# Mutating a minibinder against a Minwuia cupin

The target was a cupin from Minwuia.

Target sequence: MDRNAFEAGLARDGFDNAGVREMPPGCHNDAHAHDFEVRALVLEGHITVACADETRECGPGDVLTMAADREHTEDVGADGLKFIVGRKYG

Starting binder: NSEYEQQIEEIAEDLYRVLRRDLRRYMSEEELRRLVLDIAKALMRSNSDARLRAVVRRYARENPGISERELFRIVSKAARKVMRNWSV

Predicted structure:
Amino acid sequence: MDRNAFEAGLARDGFDNAGVREMPPGCHNDAHAHDFEVRALVLEGHITVACADETRECGPGDVLTMAADREHTEDVGADGLKFIVGRKYG
Amino acid sequence: NSEYEQQIEEIAEDLYRVLRRDLRRYMSEEELRRLVLDIAKALMRSNSDARLRAVVRRYARENPGISERELFRIVSKAARKVMRNWSV
């Protein structure tokens, strides 16, 4: 997805745009949930997100969504991760 | 500043908010601000666990009122909490 289109969609749909973020190669977050909905656009690198019954691998141009309160894990690939993250509360 | 440097500063501020209540009795405000910046830098690098332990060892040596083990426990818990909120 195009970056400008993604960010316009965040604004249109009431997401707070937290901007560009990076995570280091091999970073792992164990199972957790948060009370906000996430939309993220991968700019560089790869991330694997696993829920109880599904696993998704996202690379450059992919959009990742996560529902509020949905438990998941995260594993950042060997090339790290650079992404835009939007959050929606409530 | 680069986006990377800005992220380090934001992580450090989040760490400060989580850690200040537990650590203000052991360190000055200046030391706590240095600590959270060093932690944030460590978290943004590969081998972050080893880097974090090195940071903790240094600050525990400078602050004998808290053991290395207890400081590591407090810092690690805060780091996990902050980093989960920085991703997806």
């Amino acid at each position: 997805m195009d970056r400008n289109a993604f960010e316009a969609g965040l604004a249109r749909d009431g997401f707070d745009n937290a901007g560009v973020r990076e995570m280091p190669p091999g970073c792992h977050n164990d199972a957790h949930a948060h009370d906000f909905e996430v939309r993220a656009l991968v700019l560089e690198g790869h991330i694997t997100v696993a829920c109880a019954d599904e696993t998704r691998e996202c690379g450059p141009g992919d959009v990742l969504t996560m529902a509020a309160d949905r438990e998941h894990t995260e594993d950042v690939g060997a090339d790290g991760l650079k992404f835009i993250v939007g959050r929606k509360y409530g | 500043n680069s986006e990377y440097e800005q992220q380090i500063e934001e992580i450090a501020e989040d760490l400060y908010r989580v850690l200040r209540r537990d650590l203000r009795r052991y360190m000055s405000e200046e030391e706590l601000r240095r600590l959270v910046l060093d932690i944030a830098k460590a978290l943004m690098r590969s081998n972050s666990d080893a880097r974090l332990r090195a940071v903790v060892r240094r600050y525990a040596r400078e602050n004998p009122g808290i053991s290395e083990r207890e400081l590591f426990r407090i810092v690690s818990k805060a780091a996990r909490k902050v980093m989960r909120n920085w991703s997806v």

All structures and binding outcomes here were predicted by computation, not measured.

## Glu3→Gln, Ser46→Thr and Val88→Met

With Glu3→Gln, Ser46→Thr and Val88→Met, predicted affinity came out far behind that of the starting design. The binder could no longer be placed reliably. Glu3 and Ser46 had only grazed the target, whereas the C-terminal Val88 had nestled against the target's Val38, Leu64 and Glu74, its backbone hydrogen-bonded to His34 and His72. A longer methionine may not have fitted there, although the mutations were not tested separately.

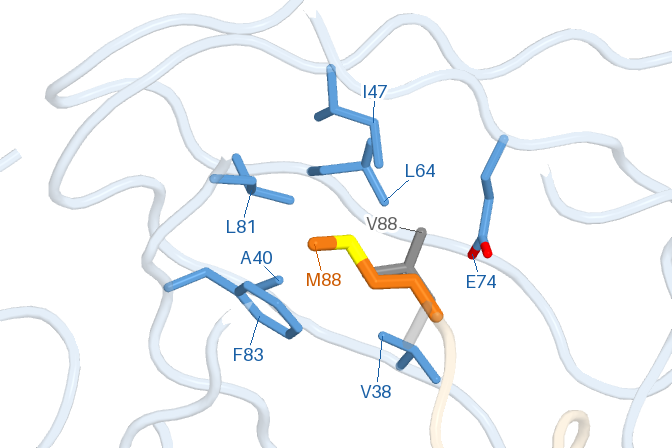
Val88→Met near the target's Val38, Leu64 and Glu74, with the old side chain gray, the new one orange and target residues blue. In every panel, a dashed line is a polar contact in that particular model; the text counts only contacts that most of the models share.

## Arg45→Ser and Trp86→Tyr

Arg45→Ser and Trp86→Tyr together improved predicted binding. Loop position 45 brushed the target's Pro24 before and after. In helix 4, tyrosine lay against the target's Arg21 as tryptophan had, an arrangement that suits an aromatic ring, but without the backbone hydrogen bond.

Elsewhere, the binder's Tyr4 settled against the target's Glu22, Glu10 formed a salt bridge with Arg21, and the Val88 backbone gained a hydrogen bond to Glu74. The binder's Ser87 lost its hydrogen bonds to Asn29 and Glu74. The benefit may have come from this wider readjustment, and both mutations were carried forward.

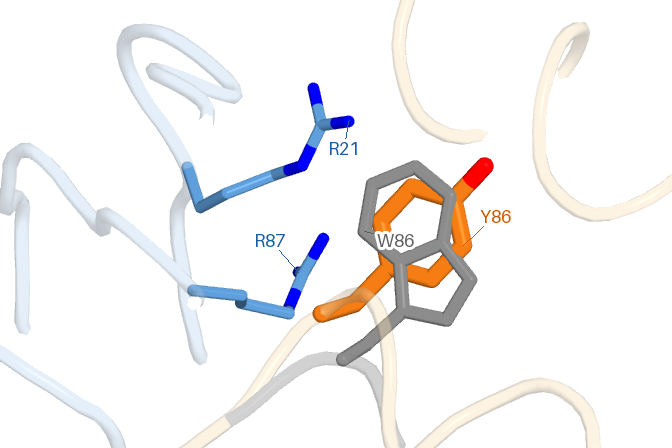
Trp86→Tyr beside the target's Arg21 and Arg87.

## Gln7→Asn, Ser46→Trp and Tyr86→Met

The complex bearing Gln7→Asn, Ser46→Trp and Tyr86→Met was predicted to be much looser than with the best design so far. No dependable binding mode emerged. Gln7, in helix 1, had rested on the target's Arg21 and Glu22 and hydrogen-bonded to the Glu22 backbone, which a shorter asparagine might not reach. The candidate also put a bulky ring beside the target's Pro24 and Pro25 and removed the ring from Arg21. Any of these could have been responsible.

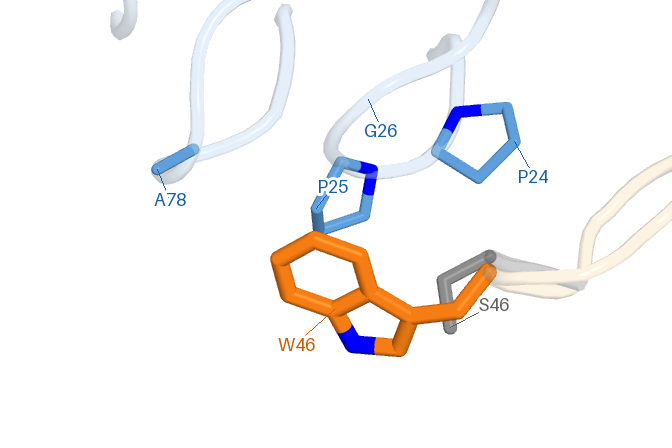
Ser46→Trp laid onto the earlier design's pose, near the target's Pro24, Pro25 and Gly26.

## Asn85→Gln and Val88→Tyr

Asn85→Gln with Val88→Tyr strongly destabilized the modelled complex, leaving the binder's position uncertain. Asn85 had bonded to the target's Arg21 and Arg87 through its backbone, which glutamine could in principle also do. Tyrosine, however, was far larger than the valine held among the target's Val38, Leu64, Glu74 and Phe83. Crowding was a plausible cause, as with methionine, though again the change at 88 was not isolated.

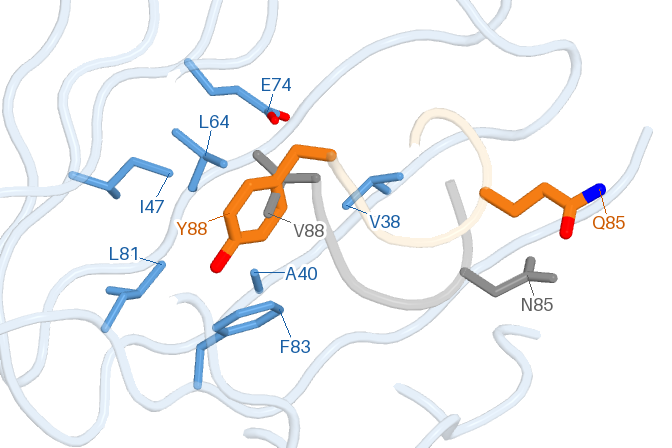
Val88→Tyr and Asn85→Gln, with the target's Val38, Leu64, Glu74 and Phe83 among the residues drawn.

## Gln7→Ile

The Gln7→Ile candidate fell far behind the best design so far in predicted affinity. This mutation alone was enough to leave the binder without a well-defined pose. Isoleucine is branched and nonpolar, so it could not replace glutamine's hydrogen bond to the target's Glu22 backbone, and that loss probably mattered.

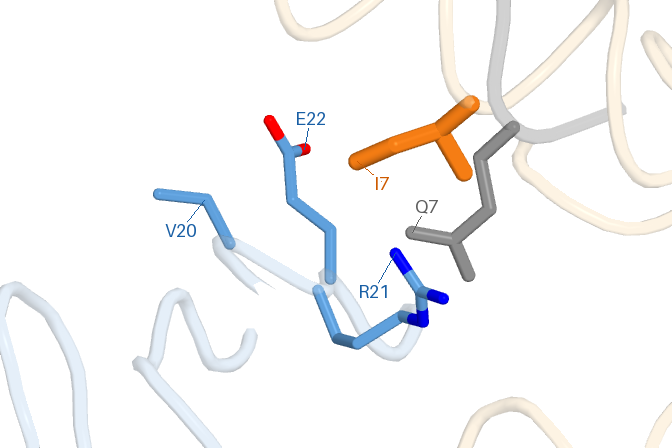
Gln7→Ile beside the target's Val20, Arg21 and Glu22.

## Asn85→Phe

Changing the binder by Asn85→Phe brought an improvement in computed binding. Asparagine at this helix 4 position had contributed only backbone hydrogen bonds, to the target's Arg21 and Arg87. Phenylalanine kept the bond to Arg87 and laid its ring against Phe36 and Arg87. Covering an aromatic side chain and the flank of an arginine apparently outweighed the lost bond to Arg21. This candidate became the best design so far.

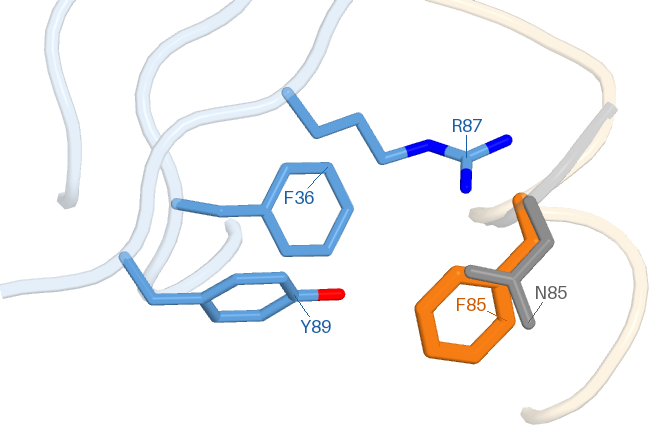
Asn85→Phe with the target's Phe36, Arg87 and Tyr89.

## Gln7→Met

With Gln7→Met, the complex was expected to be far looser than with the best design so far. The prediction did not settle on a placement. Methionine is close to glutamine in length and flexibility but lacks the amide, suggesting that filling the space beside the target's Arg21 and Glu22 was insufficient without the hydrogen bond.

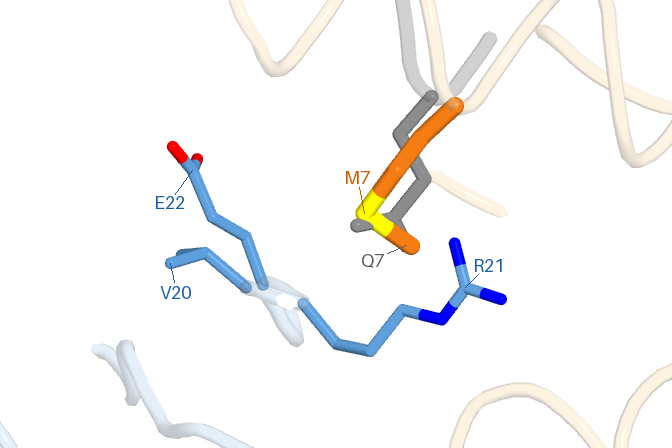
Gln7→Met next to the target's Val20, Arg21 and Glu22.

## Gln7→Arg

Gln7→Arg severely destabilized the predicted complex, and no trustworthy pose remained. Arginine can donate hydrogen bonds, but it is longer than glutamine and would have brought positive charge close to the target's Arg21. The site seemed to need the right reach and a neutral group as well as polarity.

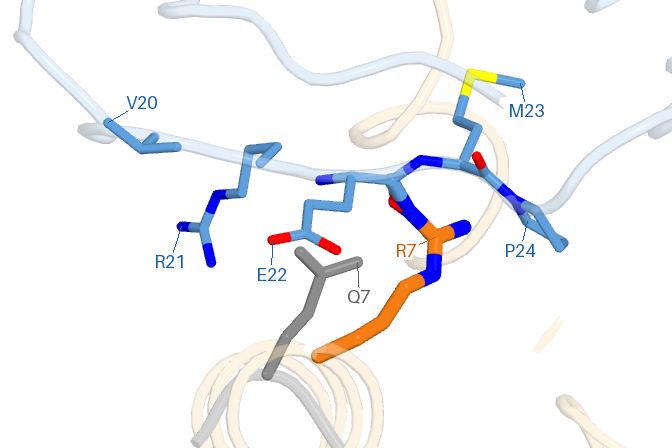
Gln7→Arg alongside the target's residues Val20 to Pro24.

## Tyr4→Phe

For Tyr4→Phe, predicted affinity came out about even with the best design so far. Either ring in this helix 1 position leaned on the target's Glu22, so the hydroxyl appeared to add little. Tyrosine was retained.

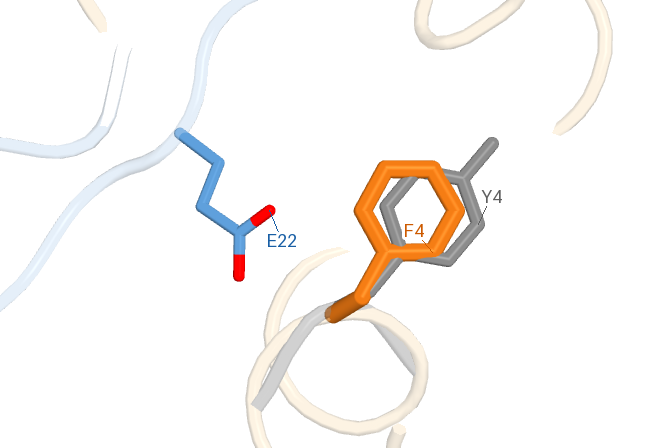
Tyr4→Phe beside the target's Glu22.

## Asn1→Met and Ser87→Ile

Introducing Asn1→Met and Ser87→Ile led to a steep decline in predicted binding. The N-terminal residue lost only a glancing contact with the target's Glu22. In the binder's tail, Ser87 had touched the target's Met23, and isoleucine reached Asn29 and His32 as well. Its neighbor Val88, however, lost its packing against the target's Val38 and Glu74. The extra bulk may have pried the terminal valine from its seat, a cost the new contacts did not repay.

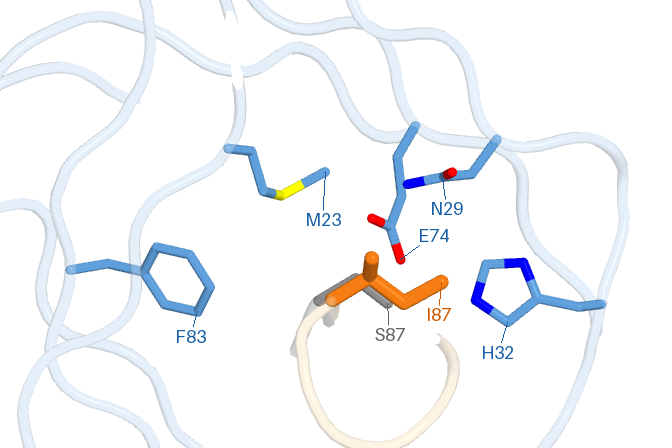
Ser87→Ile among the target's Met23, Asn29, His32, Glu74 and Phe83.

## Glu3→Tyr, Gln7→Phe and Ser45→Thr

The candidate with Glu3→Tyr, Gln7→Phe and Ser45→Thr was predicted to form a much looser complex than the best design so far. The binder shifted on the target. Glu3 had formed a salt bridge with the target's Lys82, while sitting near the like-charged Glu22. Tyr3 instead lay along Glu22 to Pro25, hydrogen-bonding to Glu22 and the Met23 backbone. Phe7 lacked glutamine's bond to the Glu22 backbone and moved onto the target's Met23, Pro24 and Cys27, while Thr45 skimmed His28 and Asp30.

The binder's Met44 moved from the target's Glu22 to Cys27, and the backbones of Asn47 and Ser48 bonded to Asp30. Tyr4 left Glu22, and the salt bridge from Glu10 to the target's Arg21 broke. The new contacts seemed a poor exchange for the original hold on that strand.

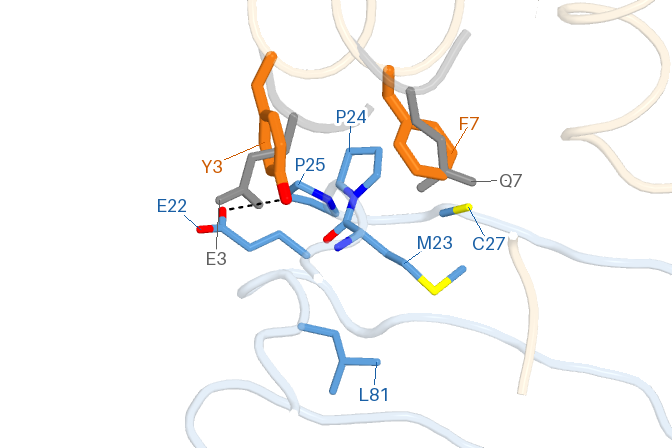
Glu3→Tyr and Gln7→Phe, with the old binder laid onto the new pose, near the target's Glu22 to Pro25 and Cys27.

## Tyr4→His

Tyr4→His stabilized the modelled complex. Histidine preserved the ring contact with the target's Glu22 and added a hydrogen bond to it. A ring nitrogen was presumably better placed for this acidic residue than tyrosine's more distant hydroxyl, which fitted the earlier finding that phenylalanine did about as well as tyrosine. His4 was carried forward.

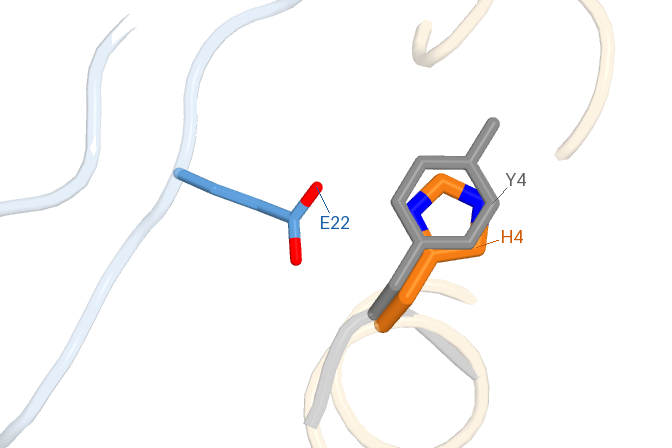
Tyr4→His next to the target's Glu22.

## Asn1→Asp and Gln7→Gly

With Asn1→Asp and Gln7→Gly, computed affinity dropped far below that of the best design so far. The binder's placement became unreliable. Asn1 had made no lasting contact, so suspicion fell mainly on glycine, which removed the side chain that met the target's Arg21 and the Glu22 backbone, and which also tends to weaken a helix.

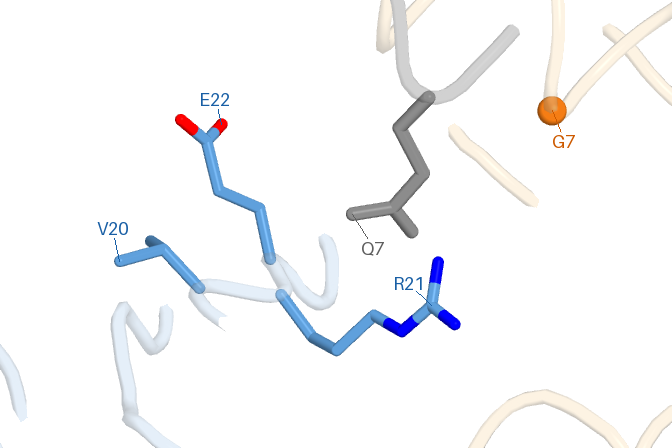
Gln7→Gly opposite the target's Val20, Arg21 and Glu22.

## Asn47→Gly, Asp49→Arg and Arg84→Lys

The combination of Asn47→Gly, Asp49→Arg and Arg84→Lys improved expected binding. Loop position 47 had no persistent target contact with either residue. In helix 3, Arg49 just reached the target's His28, where aspartate had made no steady contact. In helix 4, Arg84 had by then only grazed the target's Phe36, and lysine lay more fully against it, as its aliphatic stem is suited to do. That may have helped, but no single mutation could be credited. All three entered the best design so far.

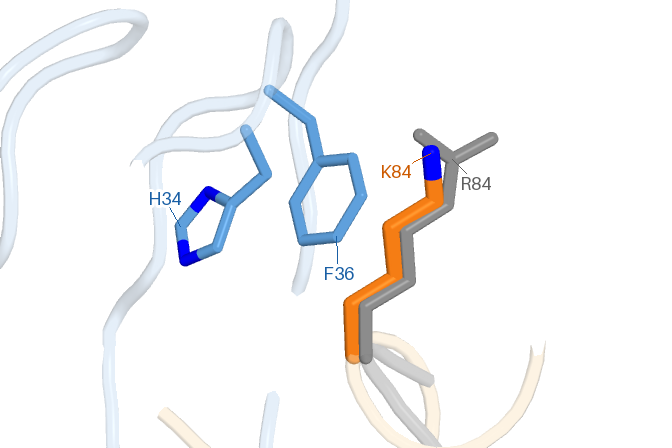
Arg84→Lys near the target's His34 and Phe36.

## Ser48→Gln

The complex with Ser48→Gln was predicted to be about as tight as with the best design so far. The longer side chain reached from helix 3 to the target's Pro24 and Cys27, but the touch was apparently too light to matter. Serine stayed.

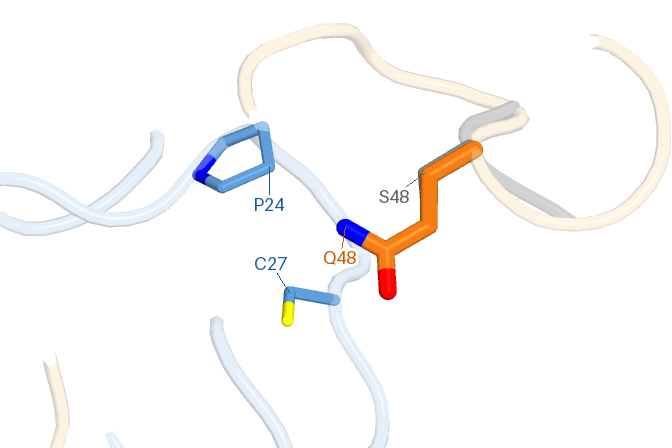
Ser48→Gln near the target's Pro24 and Cys27.

## Glu62→Met

Glu62→Met left the modelled complex about as stable as before and was not kept. Neither side chain at this helix 3 position engaged the target, so removing the charge altered no contact.

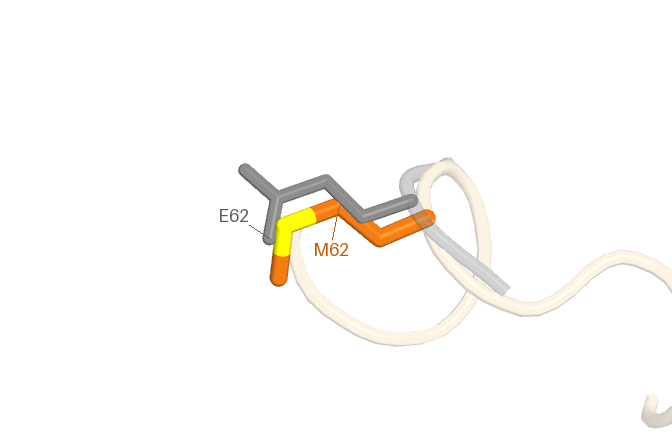
Glu62→Met, with no target residue close enough to be drawn.

## Tyr16→Phe

The Tyr16→Phe candidate came out roughly level with the best design so far in predicted affinity. This helix 1 residue had no steady contact with the target, with or without its hydroxyl, and tyrosine remained.

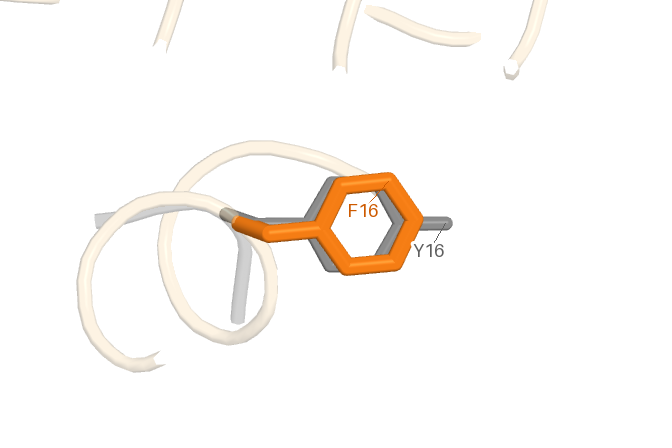
Tyr16→Phe, with no target residue near enough to show.

## Met44→Ala, Arg49→Lys and Tyr86→Asn

Making Met44→Ala, Arg49→Lys and Tyr86→Asn caused a large decline in predicted binding. No convincing bound arrangement was found. Arg49 had only brushed the target's His28, but Met44, in helix 2, had covered Glu22, and Tyr86 had covered Arg21. Shrinking both probably stripped too much support from that strand, though their separate shares were unknown.

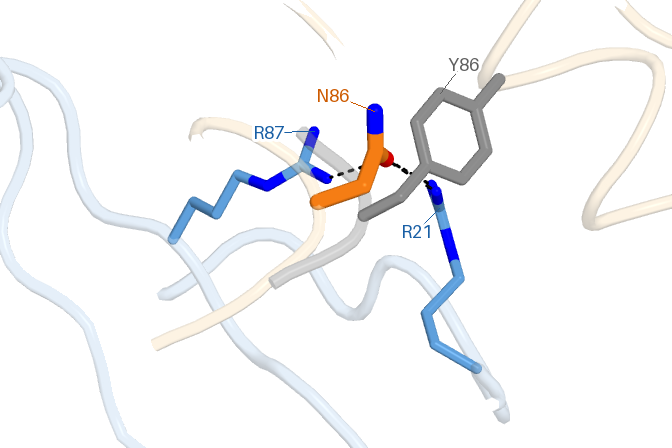
Tyr86→Asn beside the target's Arg21 and Arg87.

## Leu35→Phe

With Leu35→Phe, the complex was expected to differ little in tightness from that of the best design so far. Neither leucine nor the larger ring made lasting contact with the target from this helix 2 position, and the mutation was not adopted.

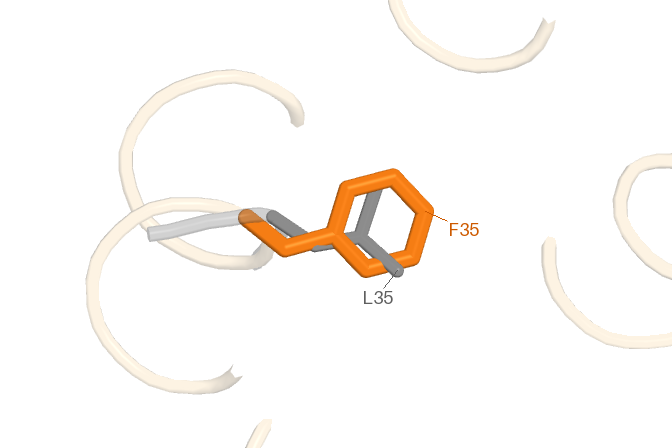
Leu35→Phe, with no target residue within drawing distance.

## The final design

The best design overall carried Tyr4→His, Arg45→Ser, Asn47→Gly, Asp49→Arg, Arg84→Lys, Asn85→Phe and Trp86→Tyr. It was predicted to bind far better than the starting design, with a confidently modelled interface.

Final binder: NSEHEQQIEEIAEDLYRVLRRDLRRYMSEEELRRLVLDIAKALMSSGSRARLRAVVRRYARENPGISERELFRIVSKAARKVMKFYSV

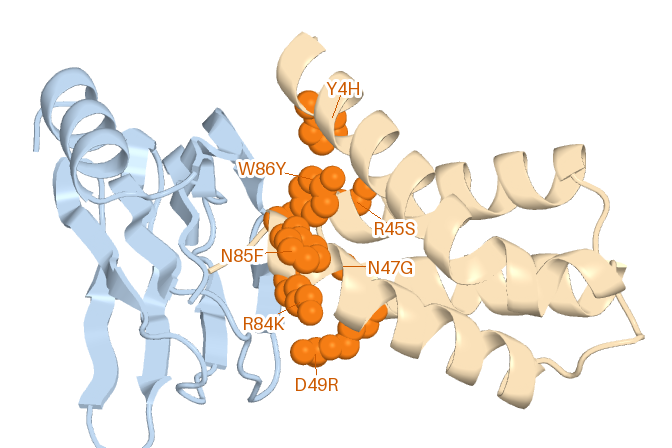
The whole final complex, with the target pale blue, the binder pale orange and side chains that differ from the start as orange spheres.

## What the target wants from a binder

The predictions favored a firm hold on the target's strand at Arg21 and Glu22. Central to it was the binder's Gln7, a neutral amide long enough to bond to the Glu22 backbone. Isoleucine, methionine and arginine each did far worse there, as did the combinations containing asparagine, phenylalanine or glycine. Around it, the target's Glu22 was best met by a hydrogen-bonding ring, His4, together with Met44, and its Arg21 by an aromatic Tyr86 and an acidic Glu10. The binder's Glu3 added a salt bridge to the target's Lys82.

At the binder's other end, the predictions favored an aromatic Phe85 against the target's Phe36 and Arg87, with Lys84 alongside. The tail fared best with small side chains: Ser87 by the target's Met23, and Val88 tucked among Val38, Leu64, Glu74 and Phe83, its backbone bonded to His34, His72 and Glu74. Every candidate that enlarged either tail residue did far worse, though always in company with other mutations.

On these predictions, a designer should avoid replacing Gln7, crowding the tail, or trimming Met44 and Tyr86 together. Single mutations that stayed clear of the target or merely skimmed it made little difference.